# Mutating a minibinder against a putative NAD(P)H nitroreductase

The target was a putative NAD(P)H nitroreductase from Actinomycetota.

Target sequence: MNPADFAALVRARRTNMTVDRDRPVPHAIVEELCELAQWAPNHKRTWPWRFALCEGEGRARLGDVIADAMAERDDPPEKVAKTRTKYLRTPATLVVGSAPGDTVLRTFENRDAVAAGVQTLLLGATAHGLASYWGSCPKGAHDAVNRLCGFEDGTYVVAIIYLGWQAEPAVAPDRPAVHLRVIG

Starting binder sequence: GVEDFTPEQREKYQKFLKSRKRYQKQRFPGKEGNLTPEERAELQKRFNANFEVFLEVIDDDEFDQLF

Co-folded model of the target and the binder:
Amino acid sequence: MNPADFAALVRARRTNMTVDRDRPVPHAIVEELCELAQWAPNHKRTWPWRFALCEGEGRARLGDVIADAMAERDDPPEKVAKTRTKYLRTPATLVVGSAPGDTVLRTFENRDAVAAGVQTLLLGATAHGLASYWGSCPKGAHDAVNRLCGFEDGTYVVAIIYLGWQAEPAVAPDRPAVHLRVIG
Amino acid sequence: GVEDFTPEQREKYQKFLKSRKRYQKQRFPGKEGNLTPEERAELQKRFNANFEVFLEVIDDDEFDQLF
């Protein structure tokens, strides 16, 4: 792959949920994407990545555990109700967690590695013709998501990723110019 | 319908239409309104698919990330 092809891939990746809702995402592809995420640099090689794939009714279960946690925090009822069903919008929802470290510093470095891996995962998804959207985990819902996913206590949910076969390409907004300072 | 949108929803609908126009300019540069029937059908198919997503997310936090 030449540098121009890599740049084209990076520029083609966009937040997108316009998918074929009836076409499943093969488990083999999801497993490949998760494996590629673990190639991100990981200080002290703590291997902090945790993955759980929600599909079929599992997407509704994800919505329910998050919505219940939001309701316990007195989030607005209409937002709670929408959350129960929003993970049904794509055929697959991939939860990516970062395991806690033995120190605060290690825990933050773990999250850096997992976030770098998520970006690689999204590029891989784009290369396969998948649309993706990196959703965040609502505040206060991490423990409930961890229990659903079988992640250890203290895991930080870095991403709840909507996945599906792209039905329409997304349009990227313009980026500001790069401002590189050189220290000689 | 679109005529029933609140003022906030109408503003979001204008952002959706701008996103559609941006795609058309990127996809068919220099054509303005001189699209073939096939090109118009492509844009209509895209509009229909994206409009379904727009309606689902119009009142959600996800709108700003998608449109």

All structures and outcomes described here are computational predictions, untested by experiment.

## Round 1

Mutating the binder's alanine 49 to arginine, aspartate 59 to serine and glutamate 62 to alanine gave a much poorer predicted binder, with no reliable placement on the target. Ala49 and Asp59 had only grazed the surface, whereas Glu62, in the binder's C-terminal loop, had formed a salt bridge with target Lys86 and rested against target Tyr133. Removing acidic groups beside a basic patch may have been costly.

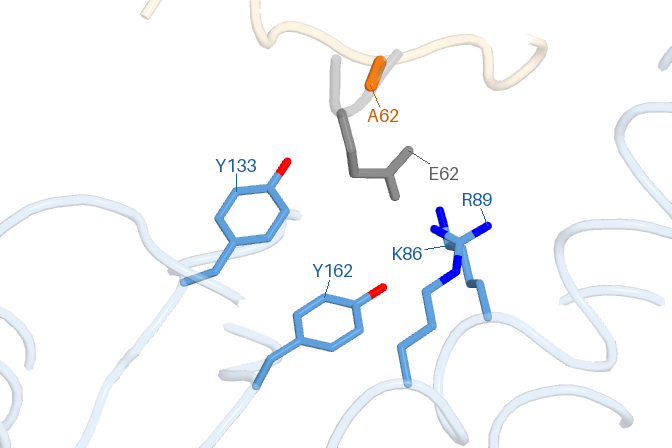
Glutamate 62 to alanine, overlaid on the parent pose near target Lys86 and Tyr133, with the old side chain gray, the new one orange and target residues blue. Only one of the repeated predictions is pictured each time, with dashes for its possible hydrogen bonds; a bond that most other predictions lack is treated as absent in the text.

## Round 2

Changing valine 53 to phenylalanine, glutamate 62 to tyrosine and leucine 66 to isoleucine was predicted to diminish binding. Val53, in the binder's second helix, had lain against target Met17 and Thr18, and loop residue Leu66 against target Thr15, Asn16 and Met17. Reshaping these side chains may have spoiled the fit, although the new pose was too uncertain to tell.

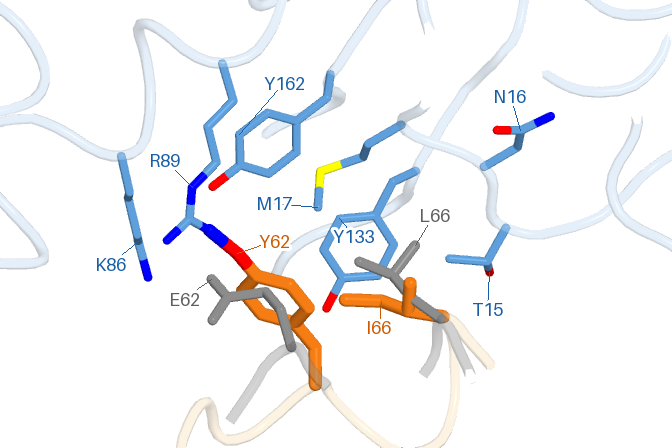
Glutamate 62 to tyrosine and leucine 66 to isoleucine, with target Thr15, Met17, Lys86 and Tyr133.

## Round 3

Arginine 46 to histidine, alanine 49 to glutamine and glutamine 65 to tyrosine together made a far poorer predicted binder. The binder's Arg46 had touched target Glu168 and hydrogen-bonded to the backbone of target Pro169, while its Gln65 had leaned on target Tyr133. No dependable complex emerged to suggest which mutation mattered.

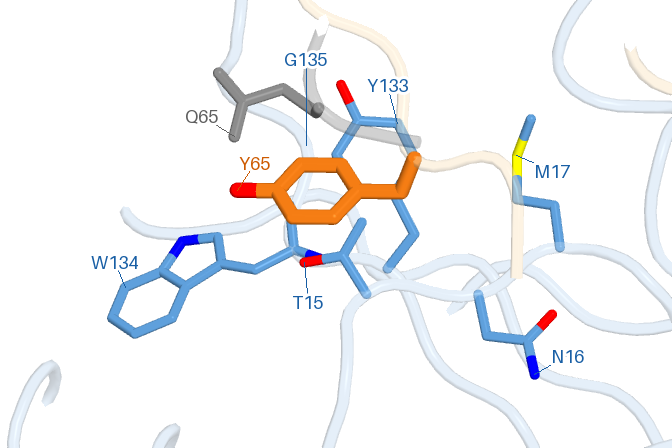
Glutamine 65 to tyrosine, overlaid on the parent pose near target Thr15 and Tyr133.

## Round 4

Mutating glutamate 56 to tryptophan and leucine 66 to threonine was predicted to diminish binding sharply, leaving the pose unresolved. Tryptophan could not reproduce the salt bridge from binder Glu56 to target Arg21, and threonine offered less nonpolar surface than leucine. Either loss could have contributed.

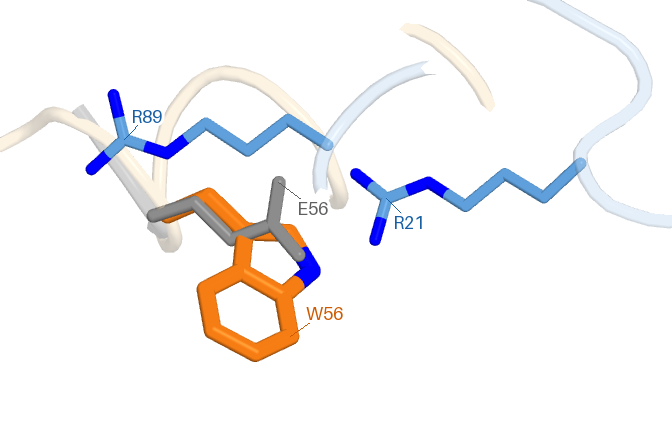
Glutamate 56 to tryptophan, overlaid on the parent pose near target Arg21 and Arg89.

## Round 5

Changing lysine 45 to histidine and valine 57 to alanine produced a much better predicted binder, which replaced the starting design as the parent sequence. Before and after, these second-helix positions only brushed the target, 45 at Glu168 and 57 at Met17 and Arg89.

Elsewhere, binder Arg46 and Asp59 gained salt bridges to target Glu168 and Lys82, respectively. Binder Glu56 settled against target Arg89, while binder Leu66 lost its packing with target Met17. The smaller alanine may have let the helix seat differently, but neither mutation was tried alone.

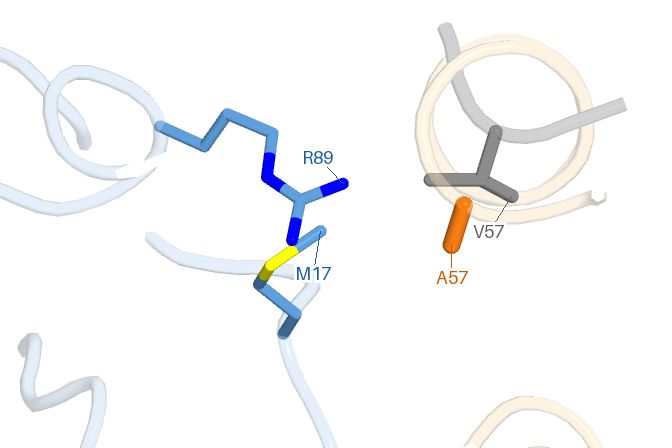
Valine 57 to alanine, beside target Met17 and Arg89.

## Round 6

With glutamine 26 to methionine and glutamine 65 to leucine, the design became a far poorer predicted binder. In the new parent sequence, Gln26 on the first helix had contacted target Val171, and Gln65 had met target Thr15 and made a backbone hydrogen bond to target Arg14. The variant could not be placed reliably, and the cause remained unclear.

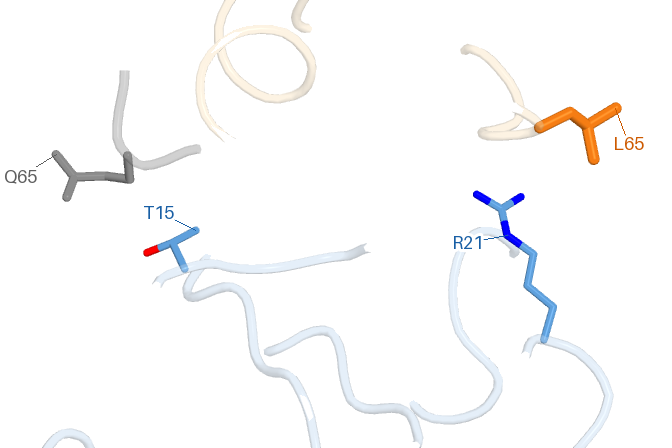
Glutamine 65 to leucine, overlaid on the parent pose with target Thr15 and Arg21.

## Round 7

Arginine 22 to glutamine, alanine 49 to valine and leucine 66 to alanine were predicted to diminish binding greatly. Binder Arg22 had lain along target Val171 and Pro173, and binder Leu66 against target Thr15, Asn16 and Tyr133. Shortening both plausibly loosened two separate patches, and no convincing pose remained.

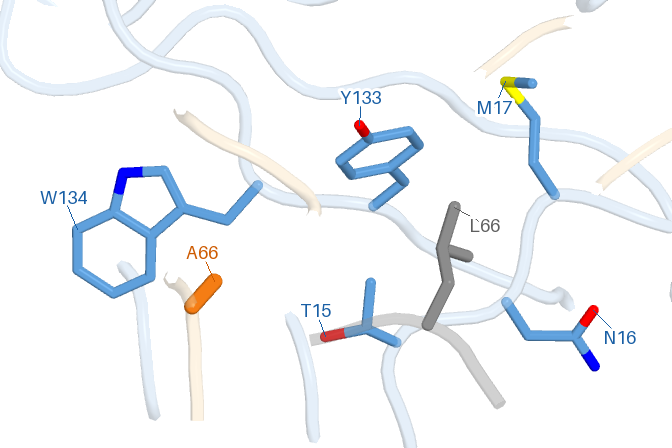
Leucine 66 to alanine, overlaid on the parent pose near target Thr15, Asn16 and Tyr133.

## Round 8

Pairing arginine 46 to histidine with glutamine 65 to leucine gave a poorer predicted binder. Binder His45 and His46 both hydrogen-bonded to target Glu168, but the arginine's salt bridge and its bond to target Pro169 disappeared. Binder Leu65 kept the backbone bond to target Arg14 without packing against target Thr15. Packing at target Arg89 and Gly135 was also lost, so the new hydrogen bonds apparently fell short of compensating.

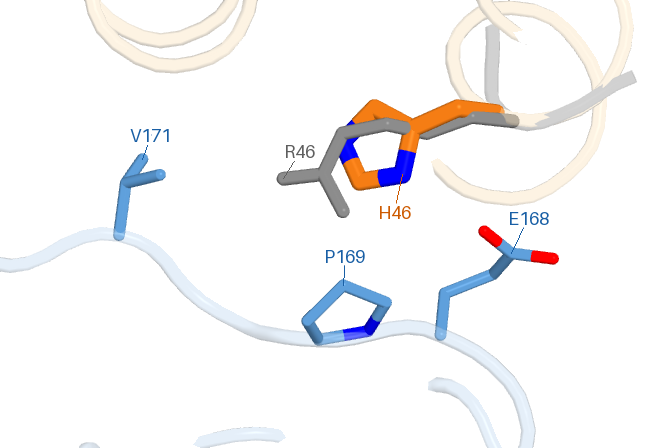
Arginine 46 to histidine, beside target Glu168, Pro169 and Val171.

## Round 9

Mutating arginine 22 to threonine, glutamine 26 to threonine and glutamate 62 to glycine yielded a much poorer predicted binder with an uncertain pose. In the parent sequence, Glu62 had contacted target Tyr133 and Gly135 and hydrogen-bonded to target Ser136. Glycine removed that side chain and probably made the loop more flexible, while the threonines may have been too short to reach target Val171.

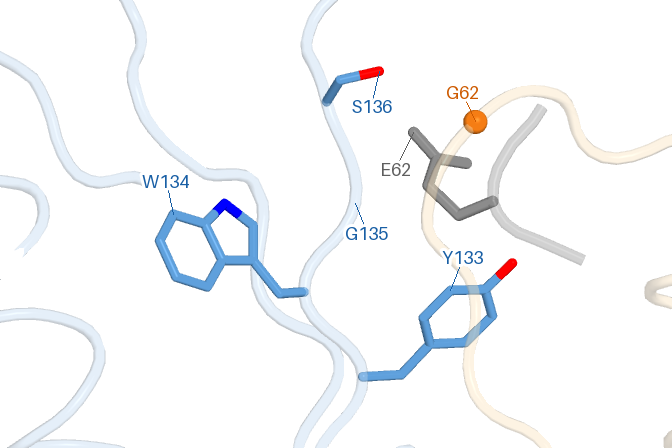
Glutamate 62 to glycine, overlaid on the parent pose near target Tyr133, Gly135 and Ser136.

## Round 10

Arginine 22 to tryptophan, arginine 46 to aspartate and glutamate 56 to aspartate were predicted to diminish binding severely. No trustworthy pose resulted, but charge offered a possible explanation. Binder Asp46 would face the like-charged target Glu168, and the shorter Asp56 might struggle to reach target Arg21.

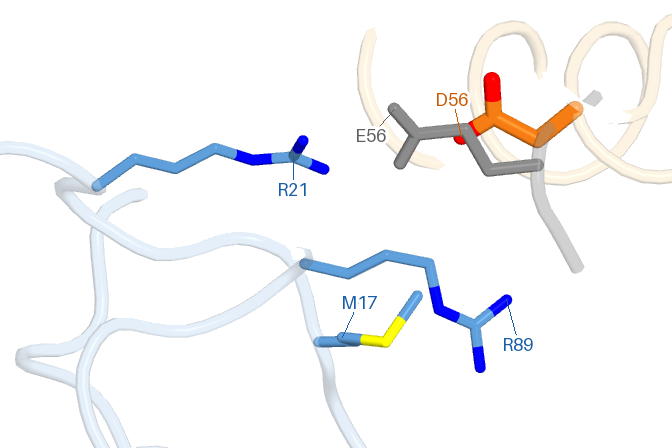
Glutamate 56 to aspartate, overlaid on the parent pose near target Met17, Arg21 and Arg89.

## Round 11

Serine 19 to histidine, asparagine 48 to aspartate and glutamate 62 to aspartate made a poorer predicted binder. Yet binder His19 gained packing and a hydrogen bond at target Val171, and Asp62 kept the glutamate's contacts while adding packing against target Ser136. Position 48 had no persistent contact in either form. Binder Arg22 approached the like-charged target Arg14, but the contacts did not clearly explain the decline.

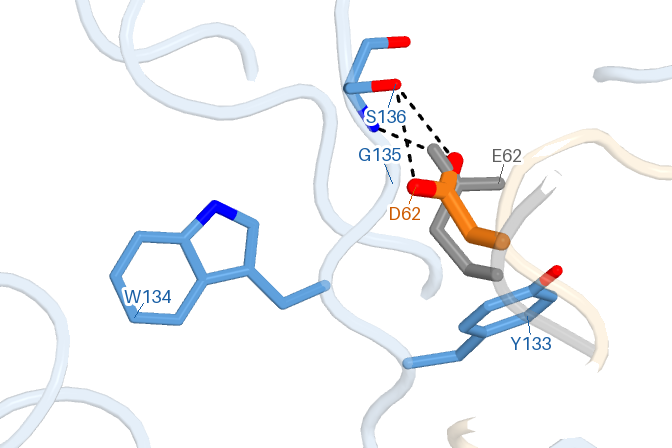
Glutamate 62 to aspartate, beside target Tyr133, Gly135 and Ser136.

## Round 12

Arginine 20 to glutamine, arginine 46 to histidine and glutamate 62 to aspartate were predicted to boost binding, and all three entered the parent sequence. Binder His45 and His46 hydrogen-bonded to target Glu168 in place of the salt bridge, and His46 also rested against target Pro169. Binder Asp62 again added packing at target Ser136, and binder Arg22 gained a hydrogen bond to the backbone of target Val171.

Position 20 made no lasting contact before or after. Both other mutations had appeared in poorer variants, so their value may have depended on the accompanying changes.

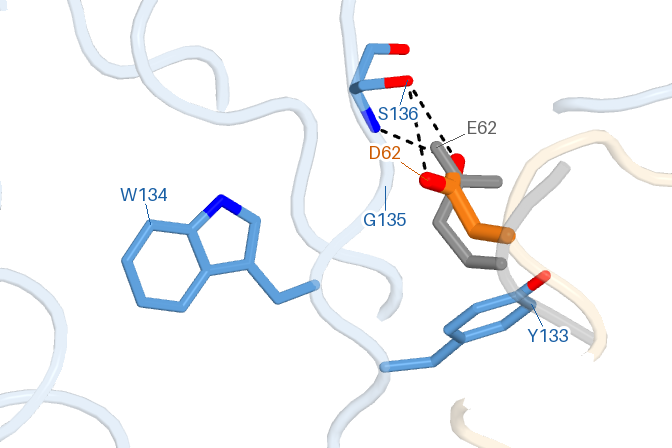
Glutamate 62 to aspartate, alongside the target segment from Tyr133 to Ser136.

## Round 13

Changing glutamate 52 to lysine, aspartate 61 to glutamate and glutamine 65 to leucine gave a better predicted binder, which became the parent sequence. The contacts did not account for this gain. Binder Lys52 sat near the like-charged target Arg21, position 61 lost its salt bridge to target Lys79, and Leu65 simply preserved the glutamine's contacts with target Arg14 and Thr15.

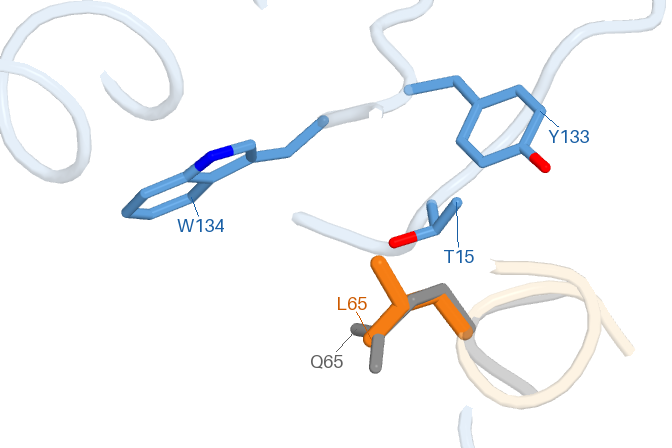
Glutamine 65 to leucine, with target Thr15, Tyr133 and Trp134.

## Round 14

Histidine 45 to lysine, asparagine 48 to aspartate and leucine 65 to glutamine were predicted to diminish binding. Despite its complementary charge, binder Lys45 only skimmed target Glu168, to which histidine had hydrogen-bonded. Binder Gln65 still touched target Thr15 but lost the backbone bond to target Arg14. These lost bonds were plausible causes, although Asp48, away from the interface, could also have contributed.

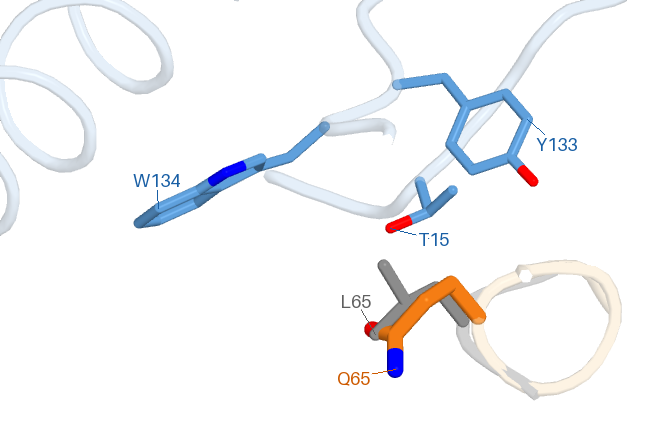
Leucine 65 to glutamine, with target Thr15, Tyr133 and Trp134.

## Round 15

Mutating glutamine 26 to tyrosine and alanine 57 to glutamine produced a far poorer predicted binder that lacked a well-defined pose. Both side chains grew, so crowding was possible, either near target Val171 for position 26 or near target Met17 and Arg89 for position 57.

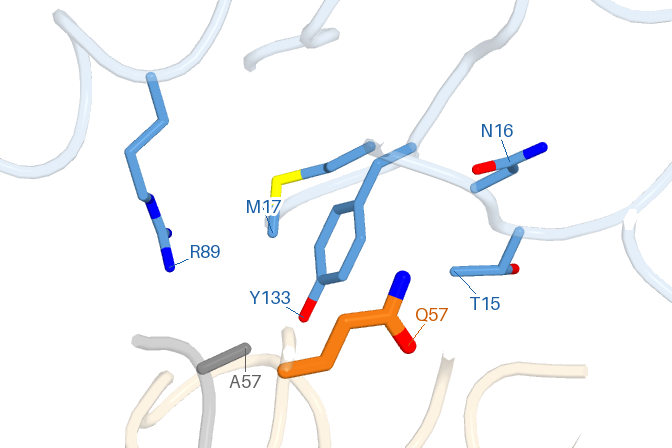
Alanine 57 to glutamine, overlaid on the parent pose near target Met17, Arg89 and Tyr133.

## Round 16

Arginine 22 to glycine, valine 53 to tryptophan and leucine 65 to serine were predicted to diminish binding greatly. Binder Gly22 gave up the arginine's hydrogen bond and its packing along target Val171 to Pro173. Binder Trp53 still met target Met17 but traded target Thr18 for Thr15, and binder Ser65 lost the backbone bond to target Arg14. These changes apparently outweighed any relief from removing like-charge pairings at binder positions 22 and 52.

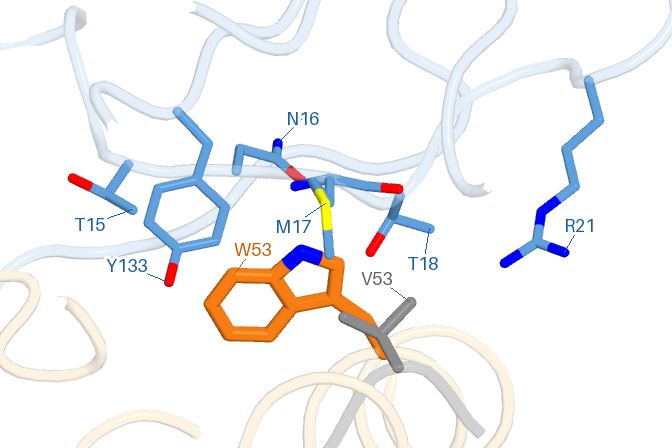
Valine 53 to tryptophan, beside target Thr15, Met17 and Thr18.

## The final design and what the target favored

The design from round 13 was the best overall and a far better predicted binder than the start. It carried Gln20, His45, His46, Lys52, Ala57, Glu61, Asp62 and Leu65.

Final binder sequence: GVEDFTPEQREKYQKFLKSQKRYQKQRFPGKEGNLTPEERAELQHHFNANFKVFLEAIDDEDFDLLF

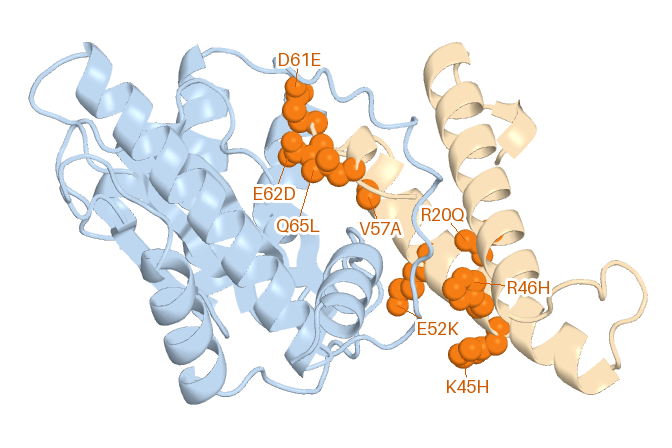
The final complex, with the target pale blue, the binder pale orange and side chains that differ from the start as orange spheres.

The predictions favored acidic binder residues facing the target's basic ones, with Glu56, Asp59 and Asp60 pairing with target Arg21, Lys82 and Arg89, respectively. They also favored an acid at position 62 that could hydrogen-bond to target Ser136. Along target Glu168 to Pro173, the best model used long or aromatic binder side chains for packing (Arg22, Tyr23 and Gln26) and histidines at 45 and 46 for hydrogen bonds. Against target Thr15 to Thr18, it used the binder's aliphatic Val53, Leu65 and Leu66 and a hydrogen bond from Asn50, with the small Ala57 nearby.

Because mutations always came in groups, the preference at each position remained an inference. With that caution, the predictions favored avoiding short side chains at binder positions 22 and 66, larger ones at 53 and 57, an acid at 46, and the loss of negative charge at 56 or 62.